Design review of a minibinder against a Streptomyces DUF6461 domain-containing protein

The target is a DUF6461 domain-containing protein from Streptomyces, possibly a single domain of it.

Target sequence: MPSEAWSWAVDSQFPSFCLVFARSKTIESVMAAFGADPGAAVSMTRMESLSAFPEVDVDNLLRVGTVDGWVFCYEDRNLLGITGRVRKELSRECETISIYKGGDGMRTFEHMEGGRTIEFFEPRRHLDVQGEGPYIISNLVRGKLAAASPGMLGMTALGLALTEHFGLQLDRELLEGPLLTVPA

Starting binder sequence: KVTKADRLEVLGRFLAISSGNPDEVKEYLEEAGFGDYEDIDEDADEIAVQKYMDELKARFLED

Structure prediction before any mutation:
Amino acid sequence: MPSEAWSWAVDSQFPSFCLVFARSKTIESVMAAFGADPGAAVSMTRMESLSAFPEVDVDNLLRVGTVDGWVFCYEDRNLLGITGRVRKELSRECETISIYKGGDGMRTFEHMEGGRTIEFFEPRRHLDVQGEGPYIISNLVRGKLAAASPGMLGMTALGLALTEHFGLQLDRELLEGPLLTVPA
Amino acid sequence: KVTKADRLEVLGRFLAISSGNPDEVKEYLEEAGFGDYEDIDEDADEIAVQKYMDELKARFLED
Repeated sequence: MPSEAWSWAVDSQFPSFCLVFARSKTIESVMAAFGADPGAAVSMTRMESLSAFPEVDVDNLLRVGTVDGWVFCYEDRNLLGITGRVRKELSRECETISIYKGGDGMRTFEHMEGGRTIEFFEPRRHLDVQGEGPYIISNLVRGKLAAASPGMLGMTALGLALTEHFGLQLDRELLEGPLLTVPA
Repeated sequence: KVTKADRLEVLGRFLAISSGNPDEVKEYLEEAGFGDYEDIDEDADEIAVQKYMDELKARFLED
């Protein structure tokens, strides 16, 4: 069930996150693009990482792993991966994908390569797209939302589109299990 | 680390795609002295930046 792989993205246990994928990169090079020291990385579960950061004065923690030729970097309650300085540096020599869910209601998808935006949009009905194209993911999201009952969430349609086009699936079990974790 | 300028950049980019009015968002930022998101001084007054972010949300996310 492709939608089950991404179901965590609409779950209340993941209220705010930034998830970036980089193709044909090493874990160390992705950490470096975020400004982190790979030598400081420690394997920990998501629960352990959340316990290591008090509610105030938290450092940015990156949780980094691999899936099907992509390196991913997940951030709970942060957005370093979609800042201009990180996203442009990371995508300069590879294909990248980012998914952001903000606690204030922001939701974005961006596909980049060569430091340039291919498509950037809010996954929802009647979305507007920025970028040089081709607009493959946004058109898949539109199609899935048009064919679905009115209750389908844009983030759910996005997960289906990512599975269909990129073969990307990121399971909740992988995100909650042990991952290299490093402050940025 | 994520700065106040980074957060303003992210918000401005989101508002451009969410509101469907990217030129209006850019014009509003220019009038407030944030002409290019990427040129925002990292030492900018945090209270002023936060107040401005709240004004952007009120202006562009509500009908």

All structures and binding effects here are model predictions, not experimental measurements.

The binder mutant K1R/E9P/F14L is predicted to bind far worse than the starting design, which stays the running best. The model cannot place it reliably. Beforehand, binder K1 hydrogen-bonds through backbone to target R85, E9 engages target G84 and R87, and F14 rests against target M106, T108 and E122. Proline removes a salt bridge and may distort the first helix, though its effect is not isolated.

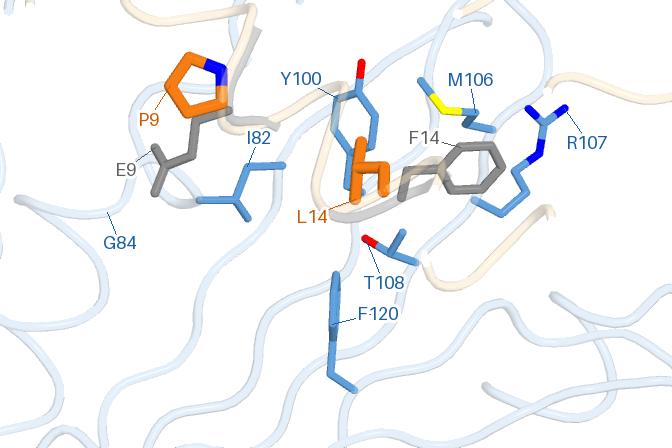
F14L and E9P near target G84, M106 and T108, with old side chains in gray, new ones in orange and target residues in blue. These views use one predicted model apiece and draw its polar contacts as dashes; the text follows the consensus of the predictions, so the two can differ.

A5P/F14Q is predicted to bind better and becomes the running best. Binder position 5 has no lasting target contact either way. Q14 keeps the packing against target M106 and T108 but leaves E122, and binder V10 and I17 also lose some packing. The contacts do not explain the gain.

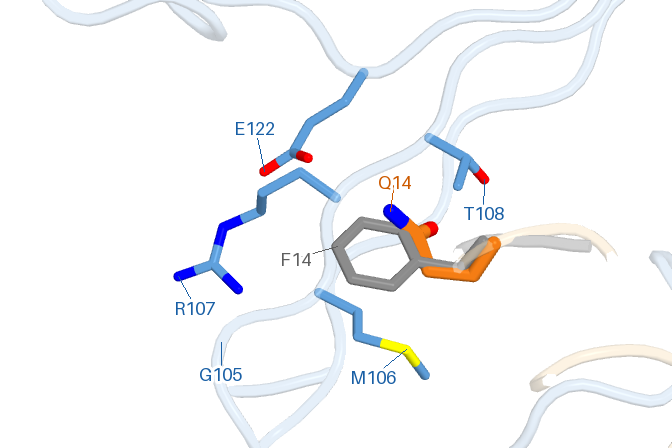
F14Q beside target M106, T108 and E122.

V10I/Q14N/Y37S/E38G is far less likely to bind, by the model, and is dropped. Binder I10 adds target T83 to its contacts, while the shorter N14 loses target T108. S37 and G38 give up marginal contacts with target Q130 and K88. Added packing around the first helix does not appear to offset these changes.

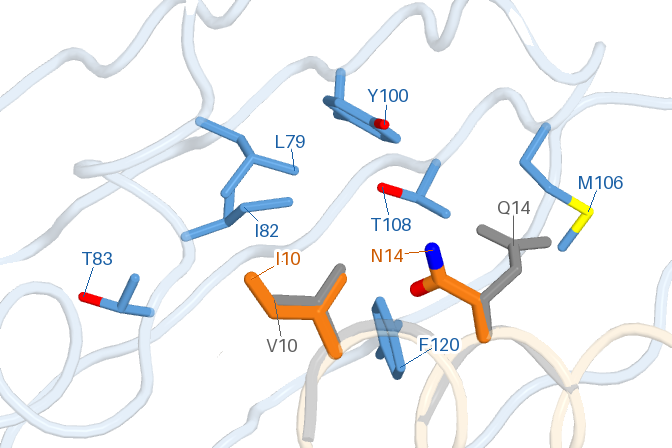
Q14N and V10I among target L79, I82, T83, M106 and T108.

D6H/R13W/Y37N/K57A is predicted to bind far worse, has no dependable pose and is discarded. In the running best, binder D6 and R13 form salt bridges with target R85 and E110 respectively, whereas Y37 and K57 only graze the target. Losing both charge pairs is a plausible cause.

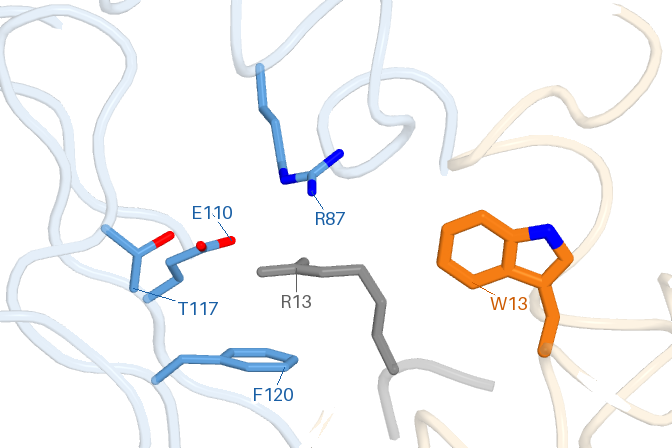
R13W, overlaid on the earlier pose, near target R87, E110 and F120.

K1F/R13L/S18K/Y37W is much less likely to bind, by the model, and is set aside. Its placement is uncertain, so only the old contacts offer clues. Leucine cannot replace the salt bridge from binder R13 to target E110, and lysine may fit poorly where the small binder S18 hydrogen-bonds to target E122 and R124.

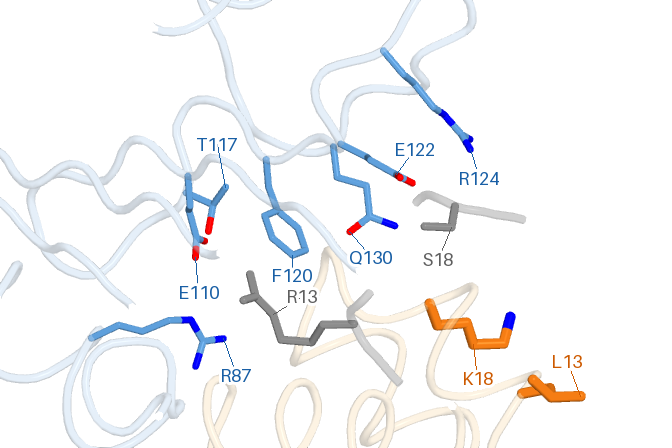
R13L and S18K, overlaid on the earlier pose, near target E110, F120, E122 and R124.

With R13K/Q14S/K57R, the design is predicted to bind far worse, and the running best stands. No reliable complex emerges even though every charge is preserved. Lysine may not reproduce the way the flat guanidinium of binder R13 lies against target R87 and F120 while pairing with E110. Serine at binder position 14 may also be too short to reach target M106 and T108.

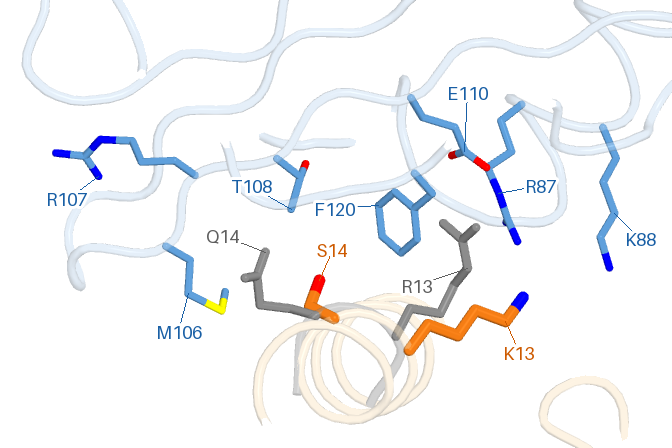
Q14S and R13K with target R87, M106, T108, E110 and F120.

E9D/Q14Y/G20N/E38I is predicted to bind worse and is not kept. Binder Y14 gains a hydrogen bond to target E122, but D9 loses both the hydrogen bond to the target G84 backbone and the salt bridge to R87. Binder positions 20 and 38 have at most faint contacts. The acid at position 9 seems to need glutamate's reach.

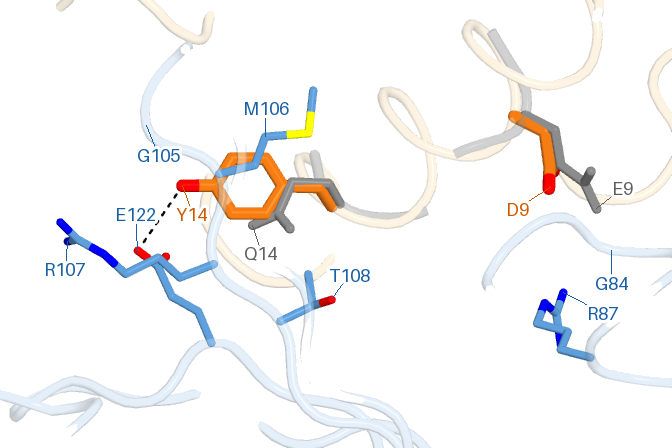
Q14Y and E9D with target G84, R87, M106 and E122.

K1M/V2I/D6E/E9K is, by the model, far less likely to bind and is dropped. Binder I2 adds packing against target N78, but M1 loses the backbone hydrogen bond to target R85, and E6 and K9 disengage. The salt bridges to target R85 and R87 are both gone, suggesting that side-chain length matters alongside charge.

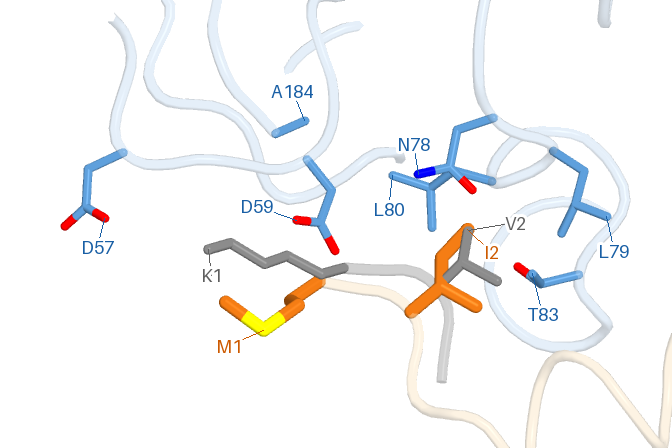
V2I and K1M near target D59, N78, L79 and L80.

P22K/E42P/Y52A/L61F is more likely to bind, by the model, and becomes the running best. Binder F61 settles against target D104 and M106, where leucine made no stable contact. K22 only brushes target Q130, and P42 and A52 stay off the interface. Elsewhere, binder E38 gains salt bridges to target R87 and K88, while S18 loses its hydrogen bond to target E122. The aromatic packing and new charge pairs may both help, but no one mutation can take the credit.

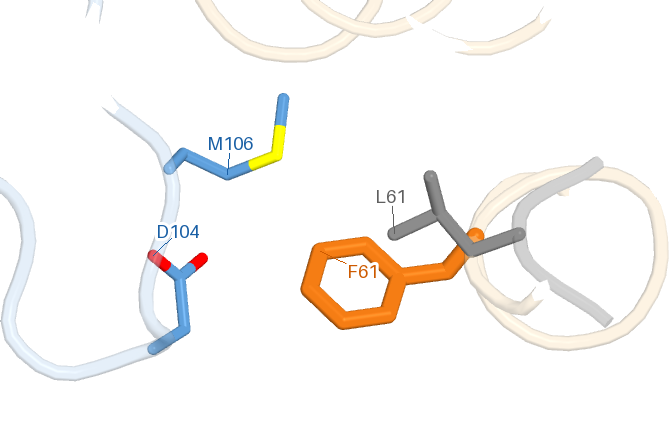
L61F beside target D104 and M106.

V2Y/E9D/R13Y is predicted to bind far worse and is discarded, with no trustworthy pose. Tyrosine may crowd the spot where binder V2 meets target L79 and L80. The other mutations shorten the acid that pairs with target R87 and remove the base that pairs with target E110.

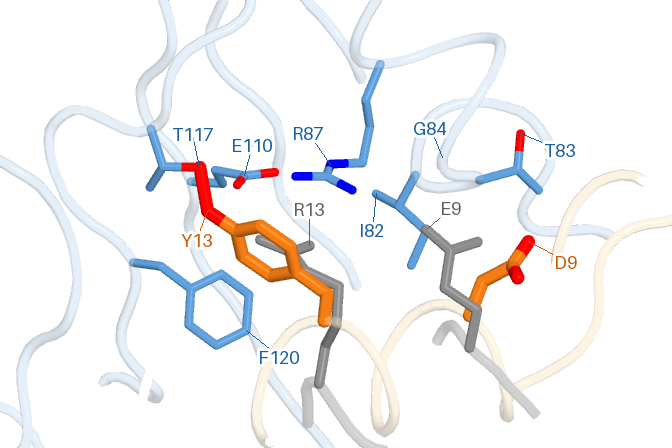
R13Y and E9D near target G84, R87, E110 and F120.

R7Q/K22I is predicted to bind about as well as the running best, which is retained. Binder Q7 loses slight contacts with target N78 and L79, while I22 sits more firmly against target Q130. Binder Q14 loses some packing, and E38 trades its salt bridge with target R87 for a backbone hydrogen bond to K88. The gains and losses may cancel.

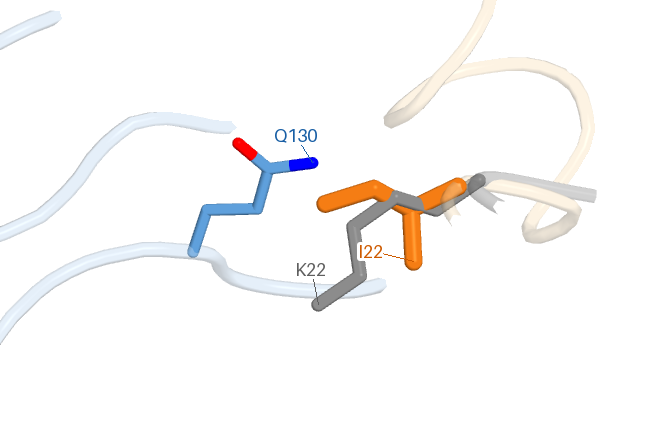
K22I beside target Q130.

E9L/L15F/I17V is less likely to bind, by the model, and is not carried forward. Binder L9 cannot make glutamate's polar bonds to target G84 and R87. Binder F15 packs against target M106 while F61 loses its hold there, so the two rings may compete. V17 keeps isoleucine's partners, making it the least obvious cause.

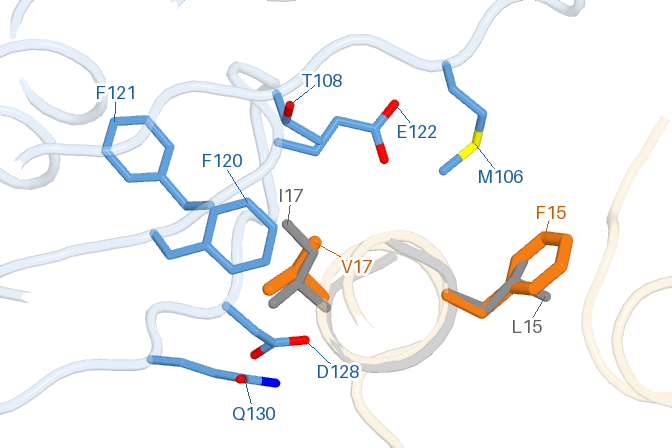
I17V and L15F with target M106, F120, F121 and Q130.

V2G/R13F/F61L is predicted to bind much worse and is dropped. The model finds no convincing placement. The mutations remove the side chain that meets target L79 and L80, the charge that pairs with target E110, and the ring that covers target D104 and M106. Any of these losses could contribute.

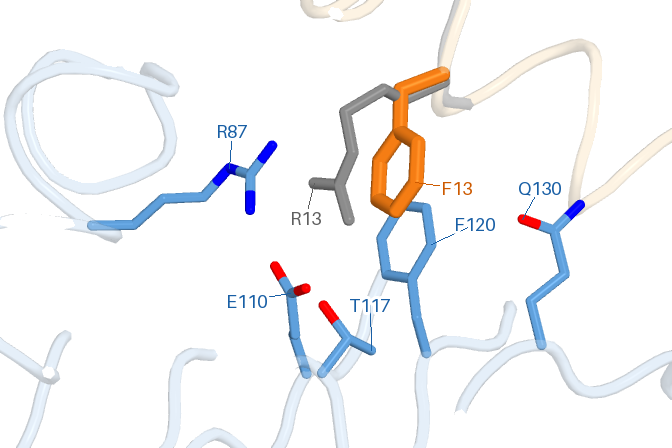
R13F, overlaid on the earlier pose, near target R87, E110 and F120.

For V10L/A16I, the prediction is worse binding, and the running best stays. Binder L10 exchanges target T83 for Y100, and I16 packs against target Q130. Meanwhile binder E9 loses its hydrogen bond to target G84, and E38 its salt bridge to target K88, though it gains a backbone hydrogen bond there. The extra bulk may shift the helix enough to disturb these polar contacts.

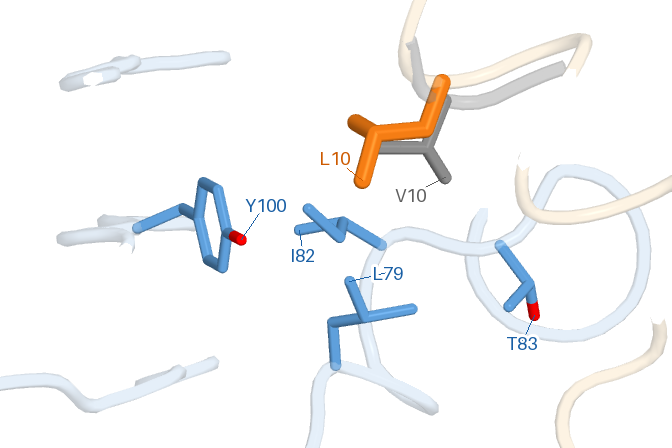
V10L among target L79, I82, T83 and Y100.

K1L/Q14Y is about equally likely to bind, by the model, and is not adopted. Binder L1 preserves the backbone hydrogen bond to target R85, so that bond does not require lysine. Y14 leaves target Y100 and again hydrogen-bonds to E122. Tyrosine seems tolerated, which points toward the other mutations in the earlier E9D/Q14Y/G20N/E38I mutant.

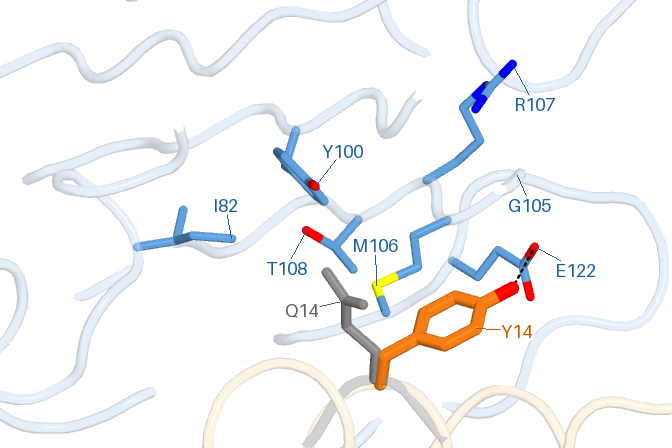
Q14Y with target Y100, M106, T108 and E122.

I17V/E27A/I47A is predicted to bind better and becomes the running best. The smaller binder V17 still contacts target F120, F121 and Q130, and binder positions 27 and 47 lie off the interface before and after. The contacts leave the improvement unexplained, and it could arise within the binder's own fold.

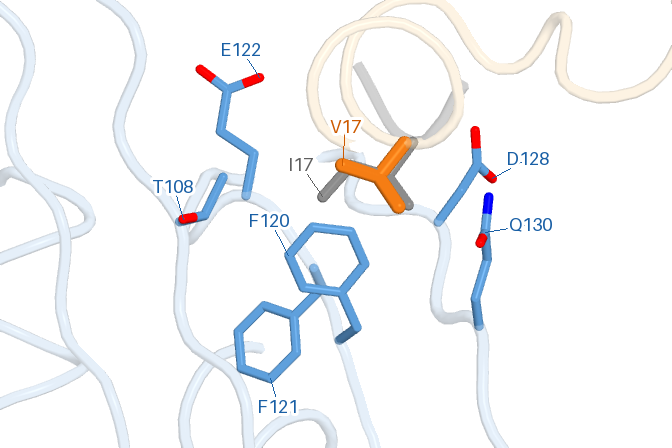
I17V beside target F120, F121 and Q130.

D6W/V17M/S18Y/E38D is far less likely to bind, by the model, and is set aside. Binder W6 packs against target L80 and T83 but cannot form a salt bridge with R85. M17 loses target Q130, and Y18 reaches target E122 and R125. The shorter D38 loses target R87 and K88, and binder E9 also loses its salt bridge. New aromatic contacts appear to be a poor exchange for these charge pairs.

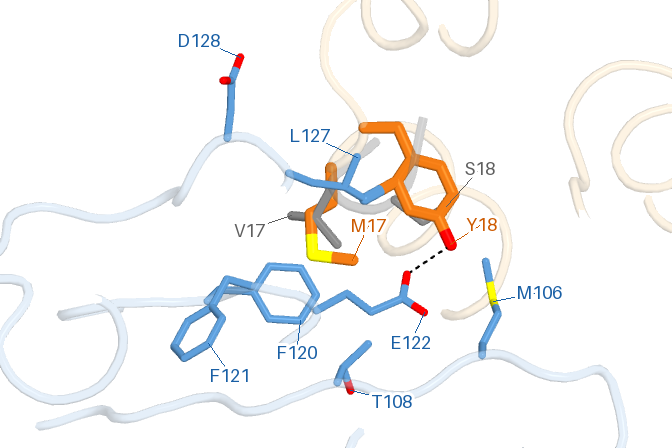
V17M and S18Y near target M106, F120, F121 and E122.

E9R/Q14N/V17N/E38K is predicted to bind far worse and is dropped. Binder R9 and K38 lose contact, probably repelled by target R87 and K88, and binder K1 and D6 lose their bonds to target R85. N14 shifts from target Y100 toward T108 and F120, while the polar N17 loses target F121.

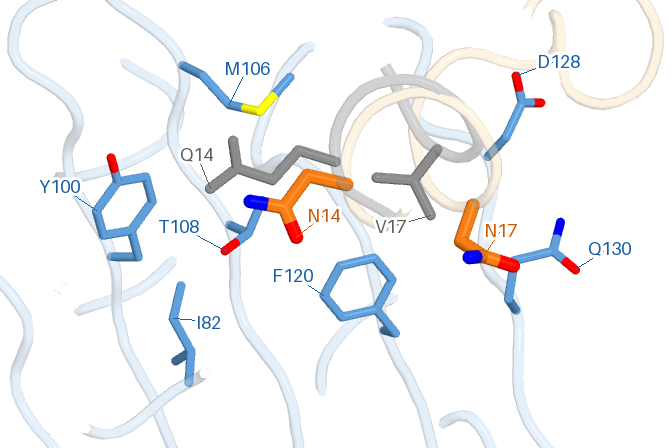
Q14N and V17N with target Y100, M106, T108, F120 and Q130.

The overall best design carries A5P/F14Q/I17V/P22K/E27A/E42P/I47A/Y52A/L61F. It is predicted to bind far better than the start, with a confidently modelled interface.

Final binder sequence: KVTKPDRLEVLGRQLAVSSGNKDEVKAYLEEAGFGDYEDIDPDADEAAVQKAMDELKARFFED

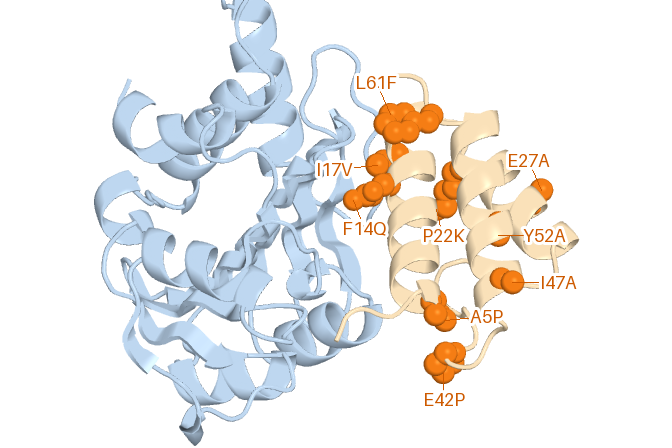
The final complex, with the target in pale blue, the binder in pale orange and side chains that differ from the start as orange spheres.

The predictions favor a binder that matches this target's charges, although every mutant combines several mutations and each preference is therefore an inference. Binder D6, E9 and E38 supply acids for target R85, R87 and K88, and swapping aspartate for glutamate or the reverse does not preserve their salt bridges. Binder R13 pairs with target E110 and packs against F120. Despite its closeness to the like charge of target R87, every mutant that replaces it lacks a reliable pose.

Around these charges, the predictions favor compact hydrophobic side chains: binder V2 against target L79 and L80, V10 against target L79, I82 and T83, and V17 against target F120 and F121. Near target M106, they favor glutamine or tyrosine at binder position 14, a small serine at 18 and phenylalanine at 61. They argue against replacing R13, removing or reversing the interface acids, putting proline at position 9, and adding bulk at binder positions 2, 10 and 18.